An extended stretch of chain rich in threonine and glycine offers a binder backbone hydrogen bonds but few large side chains to grip. That is the problem at this site on the Tol-pal system-associated acyl-CoA thioesterase from Oxalobacteraceae, which combines such a stretch, near the N-terminus, with a sheet surface of mixed polar and hydrophobic residues.

Target sequence: MLLNLTTGKVNMPSVFTFNVRVYYEDTDAGGVVYHANYLKFFERARTEWLRALGVGGHAMREDYDAMLVVKSLSSDYHAPAKLDDDLTLTLTIEKLGRATILFAQQAWCGDSLLNTARVKIGCVSSALRPRALPEQVAARMRAYVPETDARD

The starting design, a 94-residue minibinder: MEVEVTIQGVTVRDGRYAIDMEVVLRKDGEELTRRLHVRGDLRARRPARRLRRELARKLVRAFGLLAYETYYVVRLIMMLFRRSLRRMGVDLPD

Folding the sequences together gives this model.
């Protein structure tokens, strides 16, 4: 037995939610949501999140000459979603860099976790060259970043 | 909302582990404390995944959280537990 008082804290971030109803077009021959469609759901959640921050539609490009592009994505499949399920998509930011965002996104049906995704996004100019996130936008994103402090 | 976790004890014997922890949730000037006891088996299939799922379930039951609200608390607990295991010379397989 090891007695070891290890303590840590987390200040929970704001969590953005977006609801999706599963339609016929989302399902495969087996009657469940096709794997790739979770990526579409997550992308729509990110789009609506940006809209909630005031930079929806074309505003990011028009106001700041900035675009967000997917650099990499990983997804873990935990359980299927079926026709007519009402999904809650969640979004927080695991890490916010100068020109990058690491999203933590999840898909839930009630209390059941269906999919966990980590999506790395890079900020680029219209010339597709890396650029820093516009500061006014990054400032609004910080509410979705947890603060974690762990001590031995 | 702030969550503080203290690992109070970790035991490992024949690949089986037990974790005793105290979890404090602070919100709007109020504080709620719960003690959680979790057991598992390092030799099971995907033991880290099993532990994360069990932790989420216990946190929901203990605090009335929505399931998705447990994400960062579970990450914190996993980090603390892996530190404790490492001090014992033990890794938690994924």
């Amino acid at each position: 037995m090891l007695l070891n008082l290890t303590t840590g804290k987390v200040n929970m971030p704001s969590v953005f939610t977006f609801n999706v109803r599963v339609y016929y077009e989302d399902t495969d021959a087996g009657g469940v949501v096709y794997h790739a469609n979770y990526l579409k759901f997550f992308e729509r959640a990110r789009t609506e999140w940006l809209r909630a921050l005031g930079v929806g539609g074309h505003a990011m490009r028009e106001d700041y000459d900035a675009m967000l592009v997917v650099k990499s994505l990983s997804s873990d499949y935990h359980a299927p979603a079926k026709l007519d399920d009402d999904l809650t998509l969640t979004l927080t930011i695991e890490k916010l860099g100068r020109a990058t965002i690491l999203f933590a996104q999840q898909a839930w049906c009630g209390d059941s976790l269906l999919n966990t995704a980590r999506v790395k996004i890079g900020c680029v100019s219209s010339a597709l060259r890396p650029r820093a996130l516009p500061e006014q936008v990054a400032a609004r994103m910080r509410a979705y970043v947890p603060e974690t402090d762990a001590r031995d | 909302m702030e969550v503080e976790v203290t690992i109070q004890g970790v035991t490992v014997r024949d690949g089986r582990y037990a974790i005793d922890m105290e979890v404090v949730l602070r919100k709007d000037g109020e504080e709620l404390t719960r003690r959680l006891h979790v057991r598992g088996d390092l030799r099971a299939r995907r033991p880290a995944r099993r532990l994360r799922r069990e932790l989420a379930r216990k946190l929901v039951r203990a605090f009335g959280l929505l399931a998705y609200e447990t994400y960062y608390v579970v990450r914190l607990i996993m980090m603390l537990f892996r530190r404790s295991l490492r001090r014992m010379g033990v890794d938690l397989p994924d």

The binder's first strand pairs with the target's N-terminal segment, while its second helix lies across that segment and the sheet. Each trial makes one or more substitutions in the running best, initially the starting design. Nothing here has been measured: all structures and outcomes come from a model that predicts structure.

## Trial 1: Tyr68Leu

Can leucine replace the binder's Tyr68, which reaches from the second helix to the target's Val15, Thr17, Thr90 and Trp108? Predicted affinity falls. Leucine keeps target Val15 and finds Thr92, but loses the other partners, probably because it cannot span the sheet as a flat ring does. Tyrosine stays.

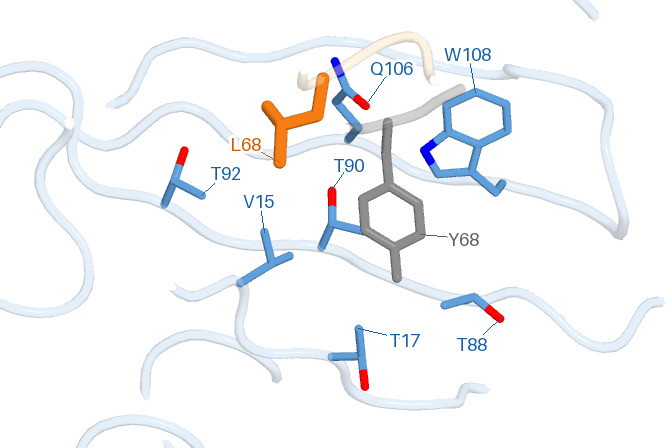
Tyr68Leu, with the old side chain in gray, the new one in orange, and target residues including Val15, Thr90 and Trp108 in blue. In every panel, a dashed line is a polar contact in that particular model; the discussion ignores those that don't recur across predictions.

## Trial 2: Arg49Met

Arg49, in the binder's first helix, hydrogen bonds to target His78. What happens with methionine there? Predicted affinity is about the same, and the substitution is not kept. Methionine finds no lasting partner on the target, which suggests that the original hydrogen bond contributes little.

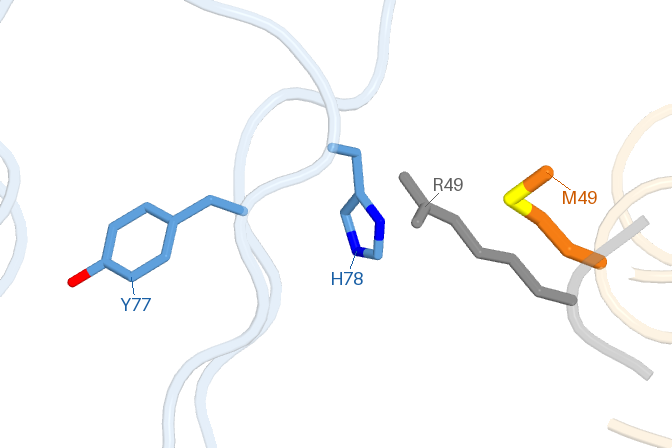
Arg49Met beside the target's Tyr77 and His78.

## Trial 3: Glu2Gln

Does it matter if the binder's Glu2, a first-strand residue resting against target Asn11, becomes a neutral glutamine? The change is predicted to be tolerated, without a gain, so glutamate stays. The new amide hydrogen bonds to Asn11, but may simply be trading a bond to water for one to protein.

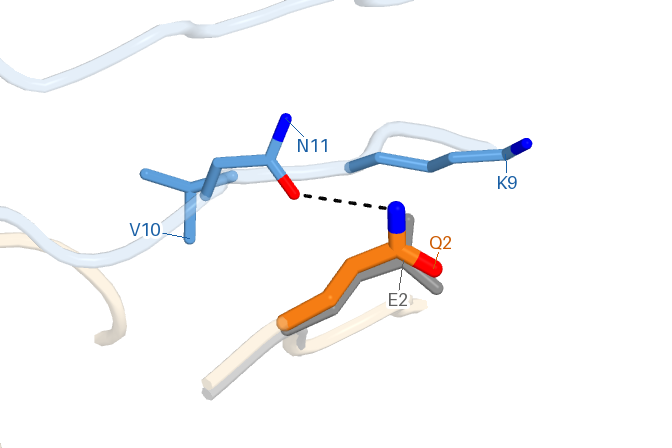
Glu2Gln with the target's Lys9, Val10 and Asn11.

## Trial 4: Val3Tyr

The binder's Val3 pairs with target Val10 through the backbone. How does a much larger tyrosine fare in this strand position? Predicted affinity rises, and this becomes the running best.

Tyr3 preserves the pairing and lies against target Met12, while the binder's Met1 gives up its own packing there. Aromatic rings often associate favorably with methionine's polarizable sulfur, a plausible source of the gain. Elsewhere, binder Tyr68 adds a contact with target Thr88.

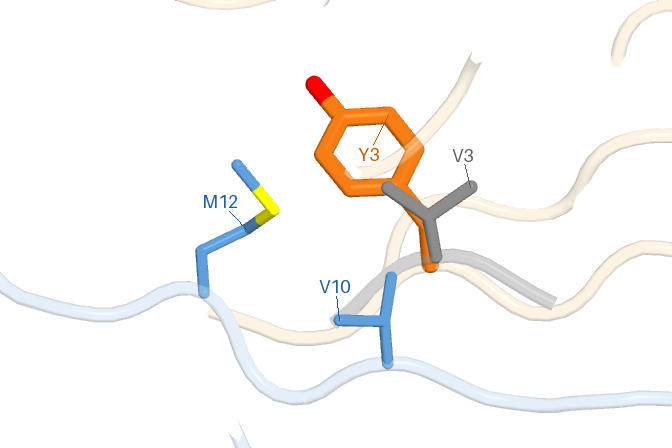
Val3Tyr with the target's Val10 and Met12.

## Trial 5: Glu4Met/Arg49Gln/Arg83Val

What if three binder charges go at once? Glu4 touches the target's Thr7 and Lys9, while Arg49 and Arg83 hydrogen bond to the target backbone at His78 and Ala150, respectively. The result is a predicted loss, and the set is dropped.

Met4 retains both neighbors, but Gln49 and Val83 hardly reach the target. The lost hydrogen bonds may matter, though no single substitution can be blamed.

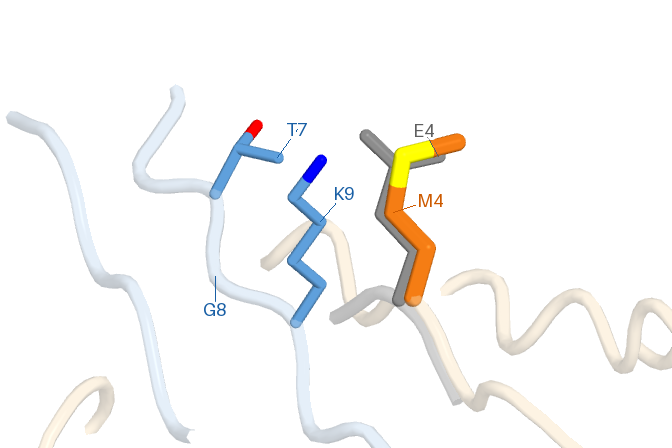
Glu4Met alongside the target's Thr7, Gly8 and Lys9.

## Trial 6: Leu80His

From the binder's second helix, Leu80 covers the target's Thr6, Thr7 and Gly8. Can histidine do the same job? Predicted affinity falls sharply, so leucine stays. Histidine only grazes this stretch. Glycine leaves the target backbone exposed, and a branched hydrophobic side chain probably fits over it better than a polar ring that is costly to remove from water.

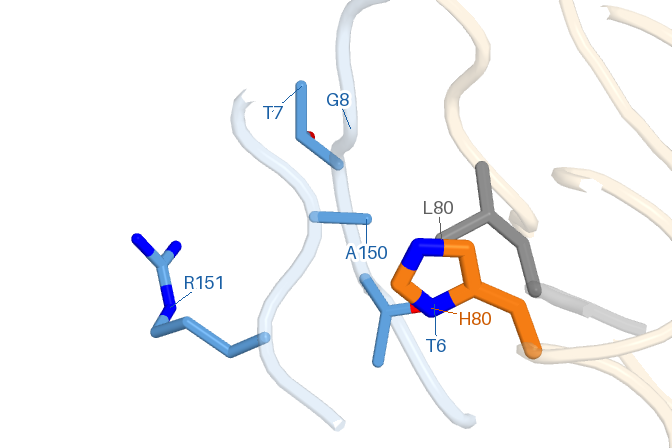
Leu80His near the target's Thr6, Thr7, Gly8 and Ala150.

## Trial 7: Tyr68Leu with Tyr3

With Tyr3 now in the binder, can leucine take over from Tyr68 against the target's Val15, Thr17, Thr88, Thr90 and Trp108? This time the predicted loss is large, and tyrosine again stays. Leucine touches target Val15, Thr92 and Gln106, abandoning most of the original patch. A loss in two backgrounds strengthens the inference that the ring's breadth matters.

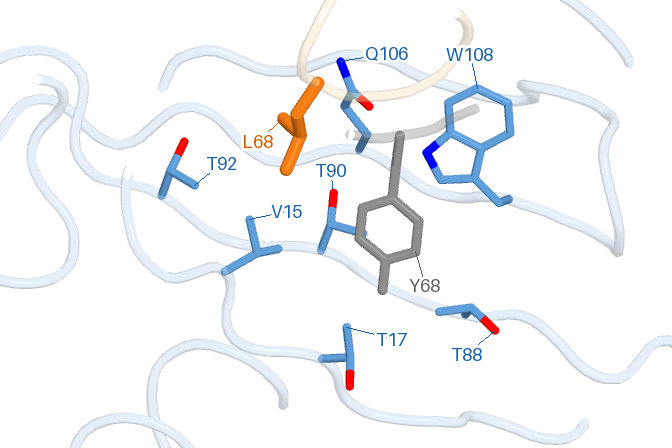
Tyr68Leu among target residues including Val15, Thr92, Gln106 and Trp108.

## Trial 8: Met1Gln/Thr6Val/Tyr68Gly

Binder Met1 pairs with the backbone of target Met12, binder Thr6 touches target Leu5 and hydrogen bonds to Thr7, and binder Tyr68 covers the sheet around target Thr90. What comes of changing all three? Predicted affinity is lower, and none is kept.

Gln1 maintains the pairing and leans on Met12, but Val6 and Gly68 make scant contact. Removing the ring is a likely contributor, given the leucine trials, although this combination cannot isolate it.

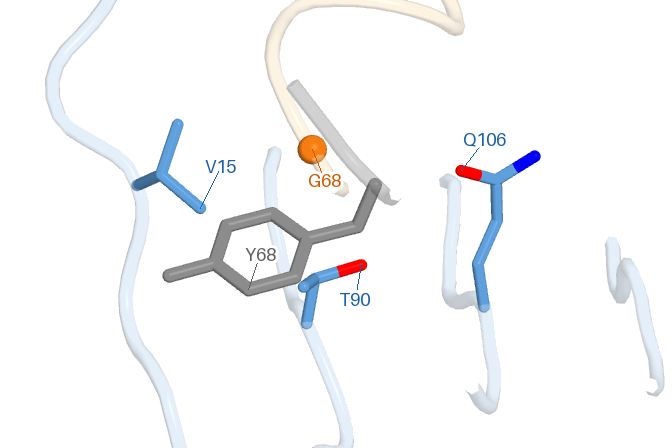
Tyr68Gly near the target's Val15, Thr90 and Gln106, with the old binder laid onto the new pose.

## Trial 9: Ser84Thr

Ser84, on the binder's second helix, only brushes the target's Leu2 and Thr6. Does threonine's extra methyl group make a difference? Predicted affinity holds level, and serine remains. Threonine hydrogen bonds to target Thr6, apparently for little net benefit.

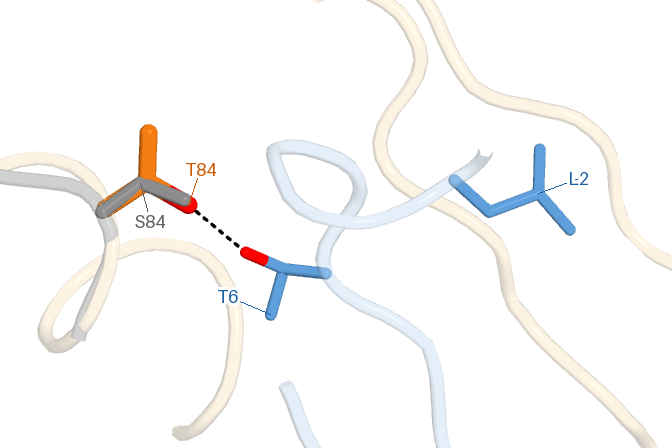
Ser84Thr with the target's Leu2 and Thr6.

## Trial 10: Glu4Thr

How does threonine, a good strand former, compare with the binder's Glu4 against target Thr7 and Lys9? There is no appreciable predicted change, and the running best stands. Thr4 touches only Lys9, so a negative charge beside that lysine seems dispensable.

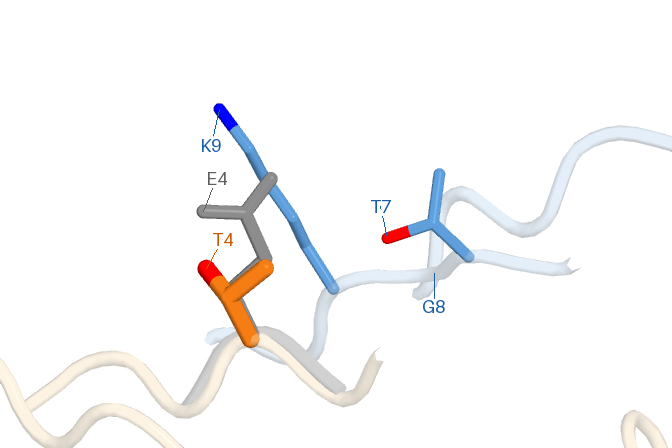
Glu4Thr opposite the target's Thr7, Gly8 and Lys9.

## Trial 11: Glu2Gln/Ile7Thr/Glu69Met

Binder Glu2 rests on target Lys9 and Asn11, binder Ile7 pairs with and touches target Thr6, and binder Glu69 skims target Met12. What does replacing them together do? The combination is predicted to be tolerated, but brings no advance and is set aside.

Gln2 adds a hydrogen bond to target Asn11, binder Thr7 adds hydrogen bonding to target Thr6, and Met69 remains peripheral. Again, new polar contacts may only repay the cost of displacing water.

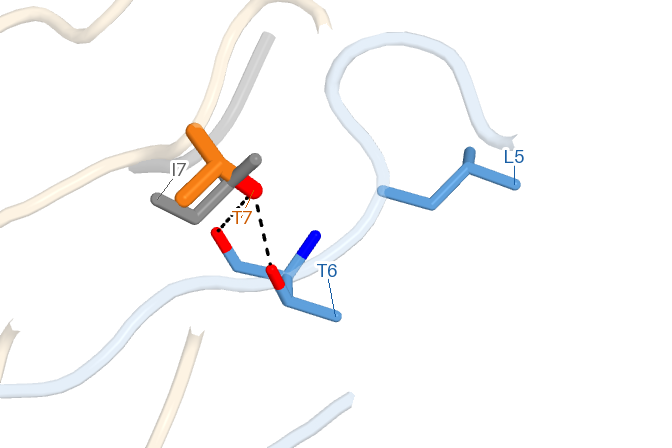
Ile7Thr beside the target's Leu5 and Thr6.

## Trial 12: Val5Phe

The binder's Val5 pairs with the backbone of target Gly8. Is the space beside a glycine a place for phenylalanine? The substitution is predicted to be severely damaging, and valine stays.

The pairing survives and the ring contacts Gly8, but binder Glu4 loses target Thr7 and Lys9, and binder Thr6 loses its hydrogen bond to Thr7. The added bulk probably disturbs the fit of the neighboring strand residues.

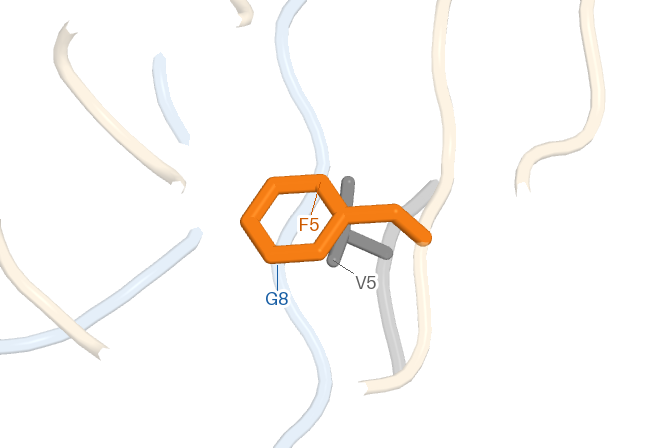
Val5Phe next to the target's Gly8.

## Trial 13: Tyr3Leu

Would leucine serve in place of the binder's Tyr3, which pairs with target Val10 and lies against Met12? Predicted affinity is much lower, so tyrosine is retained.

Leucine keeps both interactions, so its own contacts do not explain the drop, though binder Ile7 and Tyr68 lose some packing elsewhere. Since valine also does less well than tyrosine, the ring's shape may matter more than hydrophobicity alone.

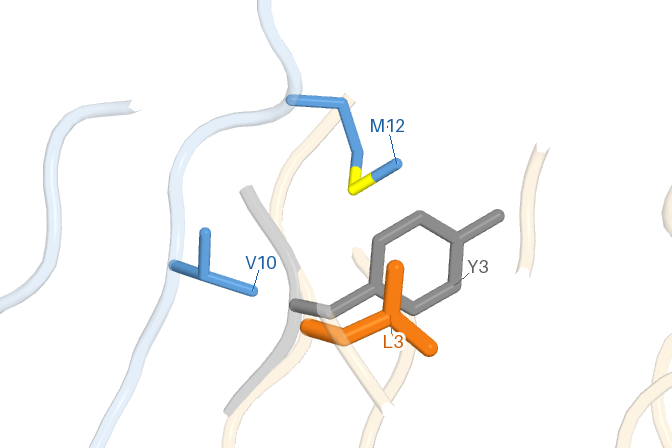
Tyr3Leu with the target's Val10 and Met12.

## Trial 14: Glu2Gln/Tyr72Leu/Arg75Met

In the binder's second helix, Tyr72 touches the target's Met12, Pro13 and Pro146 and hydrogen bonds to Thr92, while Arg75 forms a salt bridge with target Glu94. What if both change, along with binder Glu2 beside target Lys9 and Asn11? This brings a predicted gain, and all three substitutions enter the running best.

Leu72 keeps the methionine and proline contacts but releases Thr92, Met75 has no consistent partner, and Gln2 hydrogen bonds to Asn11. Binder Tyr71 also gains the target's Trp108 and Thr116, so the helix may settle more comfortably on the sheet. Glu2Gln alone is neutral in the starting design, which points toward the helix pair without separating their effects.

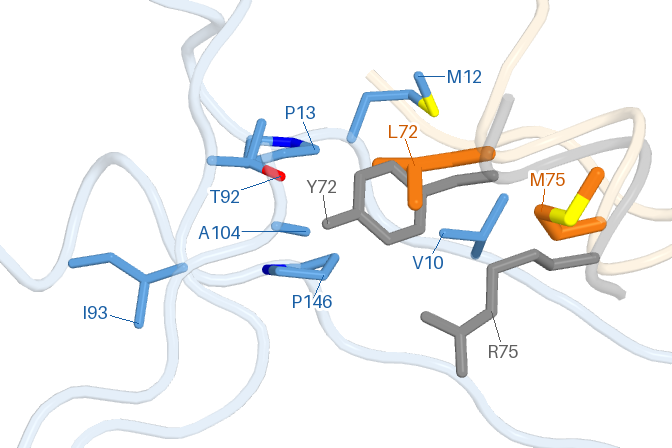
Tyr72Leu/Arg75Met with target residues including Met12, Pro13, Thr92 and Pro146.

## Trial 15: Val10Glu

Farther along the first strand, the binder's Val10 pairs with the backbone of target Leu2. Can glutamate sit here? Predicted affinity falls steeply, and valine stays. The complex can no longer be modelled reliably, leaving no contacts to interpret. A charged residue with a weaker preference for strands may upset the pairing or the binder's own fold.

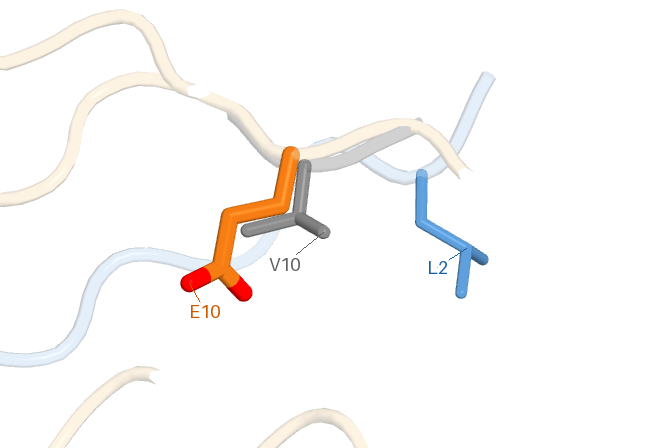
Val10Glu near the target's Leu2, with the variant laid onto the earlier design's pose.

## Trial 16: Tyr3Trp/Leu76Pro/Ser84Ile

Binder Tyr3 lies on target Met12, binder Leu76 covers target Gly8, Lys9 and Val10, and binder Ser84 just reaches target Thr6. How do these three replacements fare? They produce a large predicted loss and are discarded. The binder's placement becomes uncertain. Proline is the natural suspect, since it lacks the backbone hydrogen that a helix needs, but it is not tested alone.

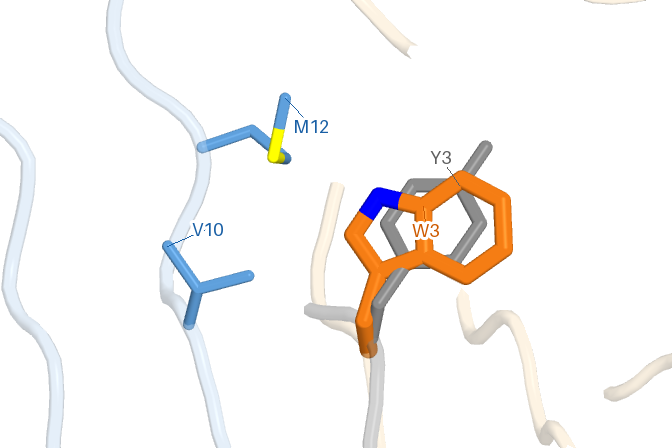
Tyr3Trp near the target's Val10 and Met12, with the variant overlaid on the earlier design's pose.

## Trial 17: Glu4Trp/Ile7Trp/Tyr68Pro

What about tryptophans for binder Glu4, beside target Thr7 and Lys9, and binder Ile7, paired with target Thr6, plus proline for the sheet-covering Tyr68? Predicted affinity is far lower, and the running best is unchanged. No dependable arrangement emerges. Crowding along the strand, a distorted helix and the missing tyrosine ring could each contribute.

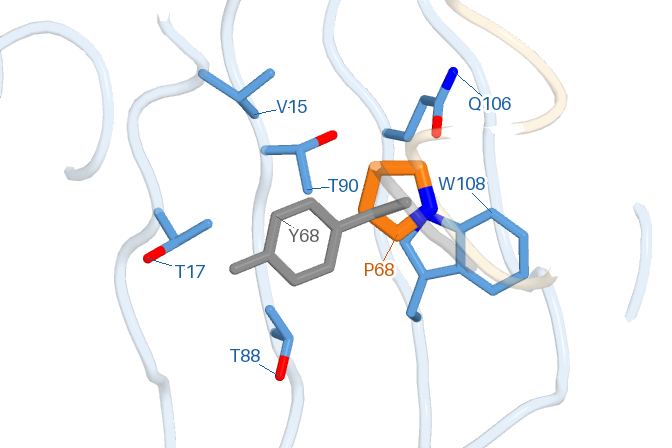
Tyr68Pro with target residues including Val15, Thr17, Thr90 and Trp108.

## Trial 18: Tyr3Thr/Ile7Val/Leu80Met

Binder Tyr3 contacts target Met12, binder Ile7 pairs with target Thr6, and binder Leu80 spans target Thr6 to Gly8. Can threonine, valine and methionine fill these roles? The set is predicted to be highly damaging and is not kept. The model cannot place this variant with confidence. Earlier single substitutions suggest that positions 3 and 80 are both sensitive, but their shares here are unknown.

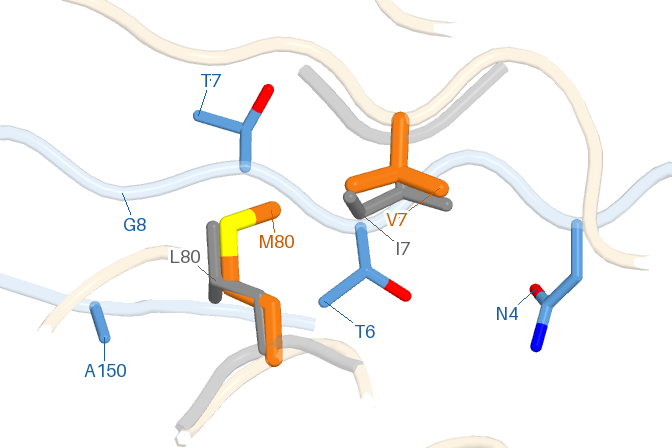
Ile7Val/Leu80Met near the target's Thr6, Thr7 and Gly8, with the variant superimposed on the earlier design's pose.

## What this target asks of a binder

The best design overall comes from trial 14 and carries Glu2Gln/Val3Tyr/Tyr72Leu/Arg75Met. Its predicted affinity is far higher than the starting design's, and its interface is modelled with confidence.

Final sequence: MQYEVTIQGVTVRDGRYAIDMEVVLRKDGEELTRRLHVRGDLRARRPARRLRRELARKLVRAFGLLAYETYLVVMLIMMLFRRSLRRMGVDLPD

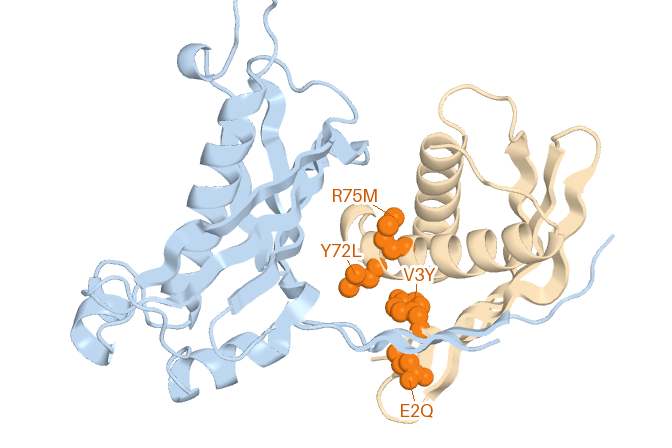
The whole final complex, with the target in pale blue, the binder in pale orange and the side chains that differ from the start as orange spheres.

The predictions favor a binder strand that pairs along the target's N-terminal segment, with backbone hydrogen bonds from binder positions 1, 3, 5, 7 and 10. Side chains matter even at these positions: the preferred choices are tyrosine at 3, against target Met12, a compact valine at 5, opposite target Gly8, and valine over glutamate at 10.

On the binder's second helix, they favor tyrosine's broad ring at 68 for the patch around target Thr90 and Trp108, and leucine at 80 over the paired segment. Tyr71, Leu72 and Leu76 complete this largely hydrophobic face, though none is tested alone, and the salt bridge from position 75 appears unnecessary.

Binder positions 2, 4, 49 and 84 accept the single substitutions tried, and extra hydrogen bonds alone bring no predicted gain. The changes to avoid, by these predictions, are removing either key tyrosine, adding bulk at 5, placing a negative charge at 10 or a polar ring at 80, and probably putting proline into the second helix.